A lone glutamate supplies the only charged side chain at this binding site, a largely helical patch rich in leucine, valine and threonine. The target is a DoxX family protein from an unclassified Rothia, or possibly one domain of it.

Target sequence: MILSQLASRTALASIFLLGGKSQVENAEYIGGAVSSVAKKYNLLVEGTQVAKLSGITMATLGTTLALGLAPRTSAVVLAGMLVPTTVIGHPFWSMEDGAEKTNHTISAIKNLSIIGGLLHLATKK

Starting minibinder, 89 residues: NFLVFHLRAMRSHFKLAMEEAKSNLEKAEILRGALAGFLDAVDDFIKTLAERYGGSSPEAREEIEEAEEILEEMEEMFEEFVEEIEAQQ

Backbone model:
Amino acid sequence: MILSQLASRTALASIFLLGGKSQVENAEYIGGAVSSVAKKYNLLVEGTQVAKLSGITMATLGTTLALGLAPRTSAVVLAGMLVPTTVIGHPFWSMEDGAEKTNHTISAIKNLSIIGGLLHLATKK
Amino acid sequence: NFLVFHLRAMRSHFKLAMEEAKSNLEKAEILRGALAGFLDAVDDFIKTLAERYGGSSPEAREEIEEAEEILEEMEEMFEEFVEEIEAQQ
């Protein structure tokens, strides 16, 4: 493994380790947002439990990615999880122009960049 | 069927990760901790769904039952993994 690939894998893993930990620690707050969005689409979900499972899943996949254990499948699953996370968390297309829309647009673009890095890692060799 | 897809993906991932970890006890011990935490979280999630939605519809009951089956399989795989790494110590 080249040093730049280890650095890339570690950097990507850190996002999900810290993000997963934060999501578990703030599951009630994040779950409220998840339930609010799901209700708009007539979906019945346990928002707090979804946030906890998602957080621990991200932390687990970040752990295996950092360790280099099945890193390609970790990258694919994490990239897949970021799609709905971005749609639910950063719906800039439905927002009025202003600072809030700009911040969500930037966050969505950041998530797209992370997806790109994960997919590159998953398909490379 | 989102829960079932999620668990199937994680089951496949766990198989690969555990197989690769068998050759490195330090990584295997870290993986053991992470998997134990994940399986506990899944068990709690399924119990919550069964309590709240187990009688809501046949589709909900079917999904919960399938998720429980996948969890049982993953727990068996995890127990075998733990036995294998303990035998190496």
């Amino acid at each position: 493994m080249i040093l730049s690939q280890l650095a890339s894998r570690t950097a990507l893993a850190s996002i999900f380790l810290l993000g997963g930990k934060s999501q578990v620690e703030n599951a009630e707050y994040i779950g409220g947002a998840v339930s609010s969005v799901a209700k708009k689409y007539n979906l019945l979900v346990e928002g707090t439990q979804v946030a906890k499972l998602s957080g621990i899943t991200m932390a687990t996949l970040g752990t295996t990615l950092a360790l280099g254990l099945a890193p390609r499948t970790s990258a694919v699953v994490l990239a897949g999880m970021l799609v709905p996370t971005t749609v639910i968390g950063h719906p800039f297309w439905s927002m009025e122009d202003g600072a809030e829309k700009t911040n969500h647009t930037i966050s969505a673009i950041k998530n797209l960049s992370i997806i790109g890095g994960l997919l590159h890692l998953a398909t490379k060799k | 069927n989102f829960l079932v897809f999620h668990l199937r993906a994680m089951r496949s991932h766990f198989k690969l990760a555990m197989e690769e970890a068998k050759s490195n006890l330090e990584k295997a011990e870290i993986l053991r901790g992470a998997l134990a935490g994940f399986l506990d979280a899944v068990d709690d999630f399924i119990k919550t769904l069964a309590e709240r939605y187990g009688g809501s519809s046949p589709e909900a009951r079917e999904e919960i039952e399938e998720a429980e089956e996948i969890l049982e399989e993953m727990e068996e795989m995890f127990e075998e993994f733990v036995e294998e790494i303990e035998a190496q110590q």

All structures, and all gains, losses and ties in binding, were computed rather than measured. Labels such as E46, that glutamate, always denote target residues, while binder residues go by position. Each design was built on the best so far, the incumbent, and compared with it.

## Design 1

The mutations were L to M at position 16, K to V at 27 and L to V at 49. The lysine had rested against L67 and L69, hydrogen bonding to the L67 backbone; the leucines made only glancing contacts.

Predicted engagement of the target waned. Methionine settled against A70 and T73, and valine at 27 kept both leucine contacts but could not form the hydrogen bond. The bond between position 53 and E46 also vanished, so either loss may have contributed.

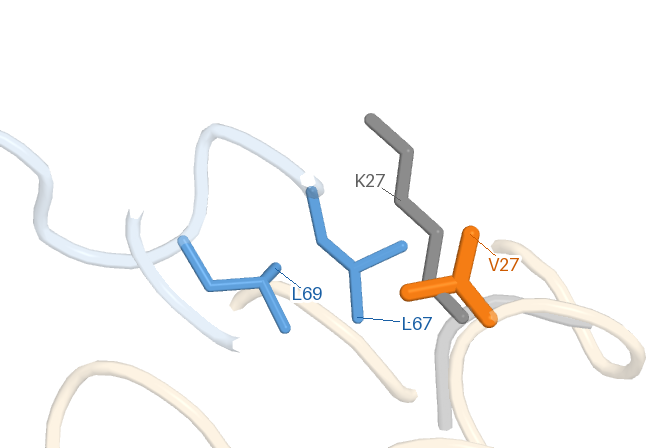
K to V at position 27 beside L67 and L69, with the old side chain gray, the new one orange and target residues blue. Throughout, dashed lines are the polar contacts of just the one model drawn; the description keeps to bonds found in a majority of the models.

## Design 2

This design combined H to F at position 6, L to G at 35 and F to A at 38. The histidine had hydrogen bonded to T57, the phenylalanine had leaned on it, and the leucine had grazed T60.

Modelled affinity fell sharply. The new ring reached L53 and T57 without a hydrogen bond, alanine touched T60, and neighboring contacts with L61 and T63 disappeared. Removing two bulky side chains probably hollowed out the interface, and glycine may have loosened the helix.

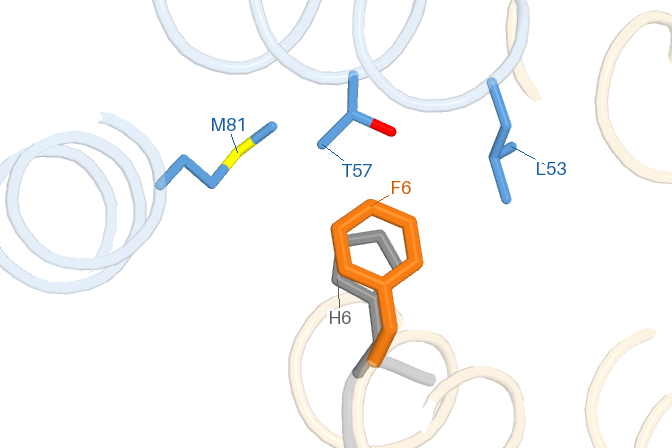
H to F at position 6, with L53, T57 and M81.

## Design 3

The second helix received I to H at position 30, A to L at 34 and G to L at 37. The originals had touched L67, T63 and, faintly, I56, respectively.

The variant showed reduced predicted binding. Leucine at 34 spanned T60 and T63, but histidine scarcely reached L67, and other contacts with T57, L67 and L69 were lost. The added bulk may have nudged the helix out of place.

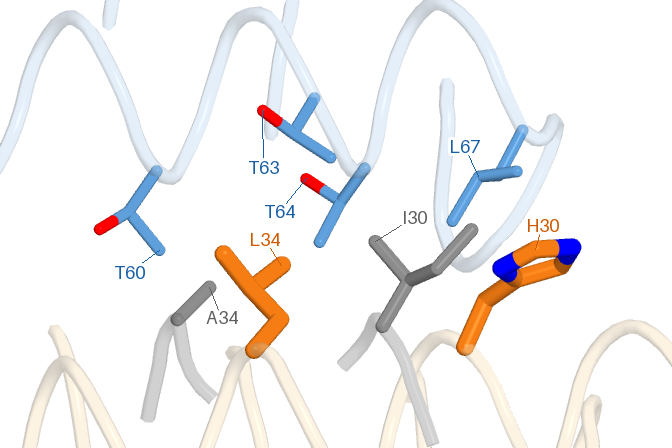
A to L at position 34 and I to H at 30, with T60, T63, T64 and L67.

## Design 4

Next came A to Q at position 9, A to V at 21 and G to V at 37. Only the alanine at 21 had a firm contact, with L69.

The complex was predicted to hold about as tightly as the incumbent. Valine at 21 still met L69, while positions 20 and 27 let go of it and position 38 gained I56. These shifts may have canceled out.

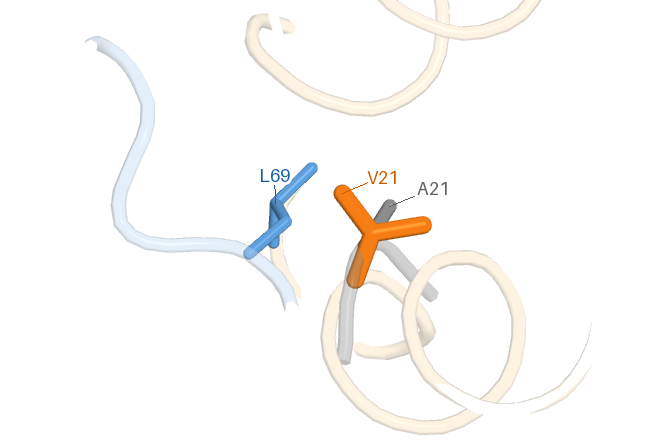
A to V at position 21, beside L69.

## Design 5

The mutations were E to Q at position 20 and F to Y at 45. The glutamate had touched L69 and hydrogen bonded to the A70 backbone; the phenylalanine had covered Q49, V50 and L53.

The computed outcome was strongly positive for binding, making this the incumbent. Glutamine kept the backbone bond, tyrosine kept the ring's partners, and position 16 settled against A70. Shedding a charge beside a nonpolar loop may have helped, though the contacts hardly explain so large a gain.

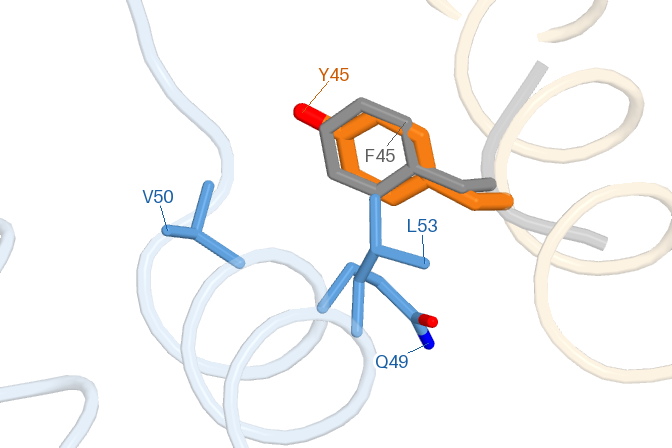
F to Y at position 45, with Q49, V50 and L53.

## Design 6

This design tried H to M at position 6, Q to W at 20 and G to S at 37. The histidine had hydrogen bonded to T57, the glutamine to the A70 backbone, and the glycine had brushed I56.

Predicted affinity was roughly maintained. Both bonds went, but methionine found M81 and tryptophan lay along G68, L69, A70 and P71. Broader nonpolar contact plausibly compensated.

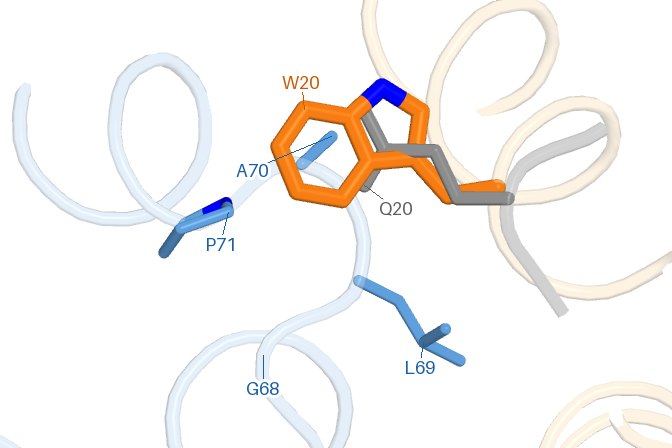
Q to W at position 20, with G68, L69, A70 and P71.

## Design 7

The mutations were H to V at position 13, L to E at 16 and L to A at 49. The histidine had sat against L61 and A70 and hydrogen bonded to T64, T73 and S74. Leucine 16 had touched A70, and leucine 49 nothing steadily.

Modelled engagement intensified, and this design became the incumbent. Valine nestled against L61 and T73, while glutamate kept A70 and hydrogen bonded to T73. Burying a polar histidine costs it its bonds to water, so valine may suit this spot better, though no mutation was tested alone.

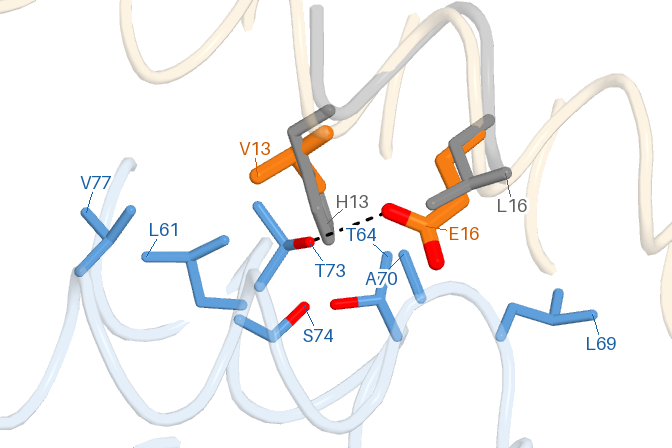
H to V at position 13 and L to E at 16, with L61, T64, A70, T73 and S74.

## Design 8

Here the mutations were V to A at position 13, F to R at 38 and S to Q at 56. Valine had contacted L61 and T73, phenylalanine T57, and serine had skimmed L44.

Expected affinity dropped steeply. Alanine hardly reached the target. Arginine hydrogen bonded to T60 and T63, but position 6 lost its bond to T57. An underfilled spot at 13 and a charge against an uncharged surface are both plausible causes.

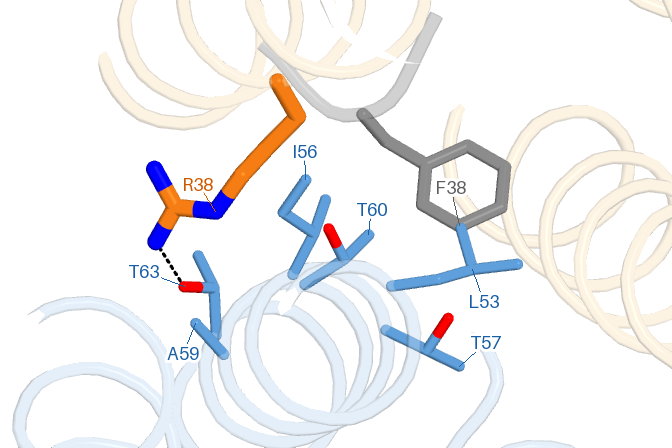
F to R at position 38, near T57, A59, T60 and T63.

## Design 9

This design carried E to R at position 16, K to I at 27 and Y to L at 53. Glutamate had hydrogen bonded to T73 and lysine to the L67 backbone. Tyrosine had covered L44 and V45, bonding to the latter's backbone.

The variant showed weaker computed binding. Arginine preserved the T73 bond, but isoleucine lost the L67 bond, as valine had, and leucine reached only L44. That missing bond or the reduced loop coverage could be responsible.

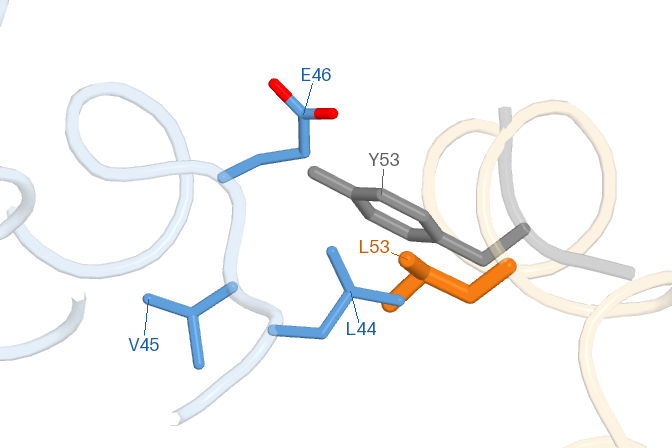
Y to L at position 53, with L44, V45 and E46.

## Design 10

The mutations were V to S at position 13, where valine had met L61 and T73, and Y to T at 45, where tyrosine had covered Q49, V50 and L53.

The complex was predicted to hold far less tightly. Both smaller, polar replacements only skimmed the target, suggesting that at least one of these positions needs nonpolar bulk.

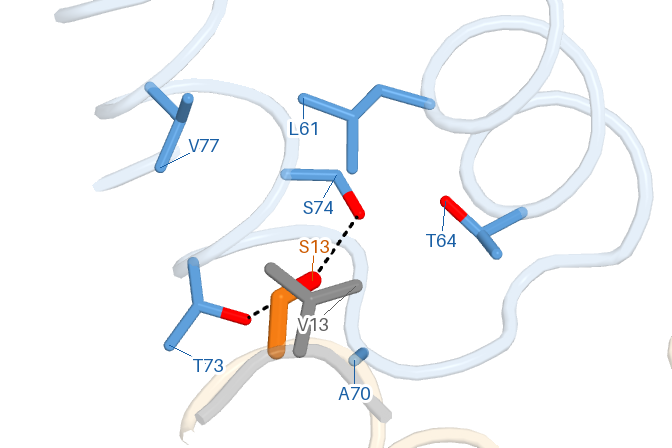
V to S at position 13, with L61, A70, T73 and S74.

## Design 11

Next were F to H at position 5, Y to F at 53 and E to Q at 75. Only the tyrosine had steadily touched the target, at L44 and V45.

The computed outcome was positive for binding, giving a new incumbent. Phenylalanine retained both partners without the backbone hydrogen bond, so the ring seems to matter more than the hydroxyl. The contacts do not explain the gain itself.

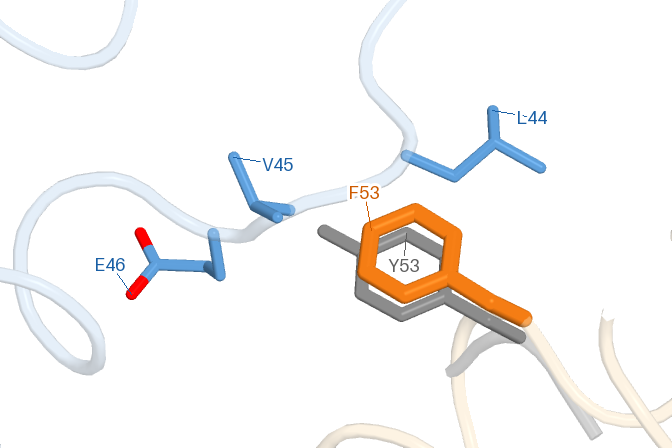
Y to F at position 53, with L44, V45 and E46.

## Design 12

The mutations were S to G at position 23, E to L at 29 and F to H at 78, none previously in steady contact with the target.

Predicted affinity was essentially maintained. The replacements also stayed clear of the interface, which probably explains the tie.

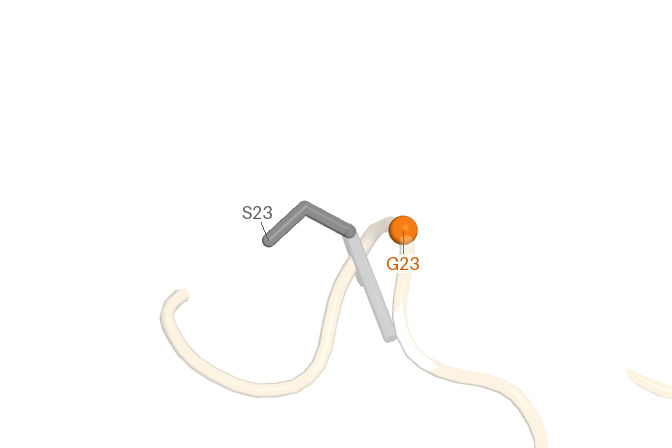
S to G at position 23, with no target residue close enough to draw.

## Design 13

This design combined I to V at position 30, F to N at 38 and Y to V at 45. Isoleucine had touched L67, phenylalanine T57 and T60, and tyrosine Q49, V50 and L53.

Modelled engagement waned dramatically. Valine at 30 kept L67 and asparagine hydrogen bonded to T60, but valine at 45 met only K52. As with arginine at 38, new polar contact apparently could not offset the lost packing.

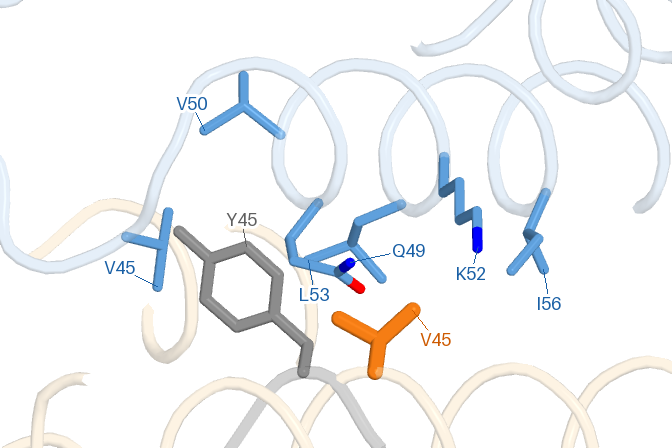
Y to V at position 45, near Q49, V50, K52 and L53.

## Design 14

The mutations were R to Q at position 11, D to E at 43 and E to R at 68, all at positions without lasting target contact.

Expected affinity stayed about level. No new contacts formed, and charge changes this far from the target seemed to matter little.

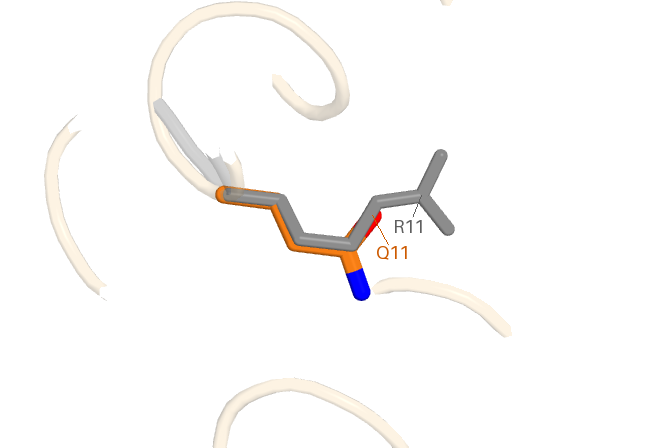
R to Q at position 11, with no target residue in drawing range.

## Design 15

This design tried V to S at position 13, Q to N at 20 and L to S at 35. The originals had met L61 and T73, bonded to the A70 backbone, and grazed T60, respectively.

The variant showed greatly reduced predicted binding. It could not be placed reliably on the target, so its contacts are unknown, though the result echoes the earlier designs with small residues at 13.

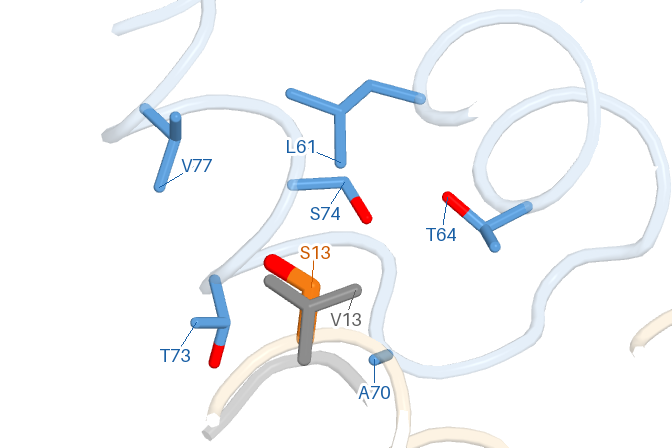
V to S at position 13, laid onto the earlier design's pose near L61 and T73.

## Design 16

The mutations were S to A at position 12, which had no steady contact, and V to A at 42, which had brushed L53.

The complex was predicted to hold about as tightly as the incumbent. Alanine at 42 still brushed L53, and positions 6 and 38 now reached it, perhaps making up for the smaller side chain.

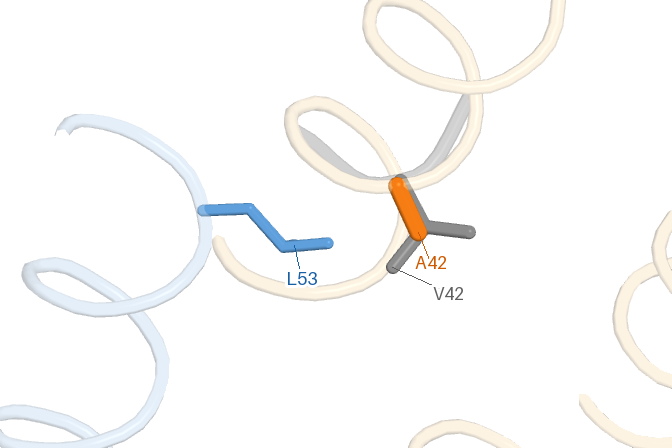
V to A at position 42, beside L53.

## What the target wants

Design 11 was best overall, carrying the mutations of designs 5, 7 and 11. Its modelled interface was confident and its predicted binding far better than the start's.

Final sequence: NFLVHHLRAMRSVFKEAMEQAKSNLEKAEILRGALAGFLDAVDDYIKTAAERFGGSSPEAREEIEEAEEILEEMQEMFEEFVEEIEAQQ

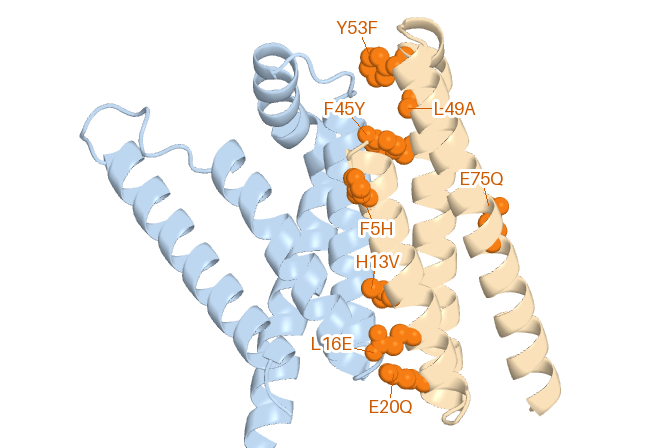
The final complex, with the target pale blue, the binder pale orange and side chains that differ from the start as orange spheres.

The predictions favored nonpolar packing along two binder helices: valine at 13 against L61 and T73, and aromatic rings at 38 over T57 and T60, at 45 over Q49, V50 and L53, and at 53 over L44 and V45. Methionine at 10 and isoleucine at 30 added contacts with L61 and L67.

The favored design also placed hydrogen bonds from histidine 6 to T57, glutamate 16 to T73, glutamine 20 to the A70 backbone and lysine 27 to the L67 backbone. Those at 6 and 20 appeared exchangeable for nonpolar contact. Arginine 52, never mutated, formed a salt bridge with E46.

Since mutations came in groups, individual credit remains uncertain. Still, the predictions argued against shrinking position 13 below valine, removing the rings at 38, 45 or 53, or swapping lysine 27 for a branched nonpolar residue, even when new contacts formed in return.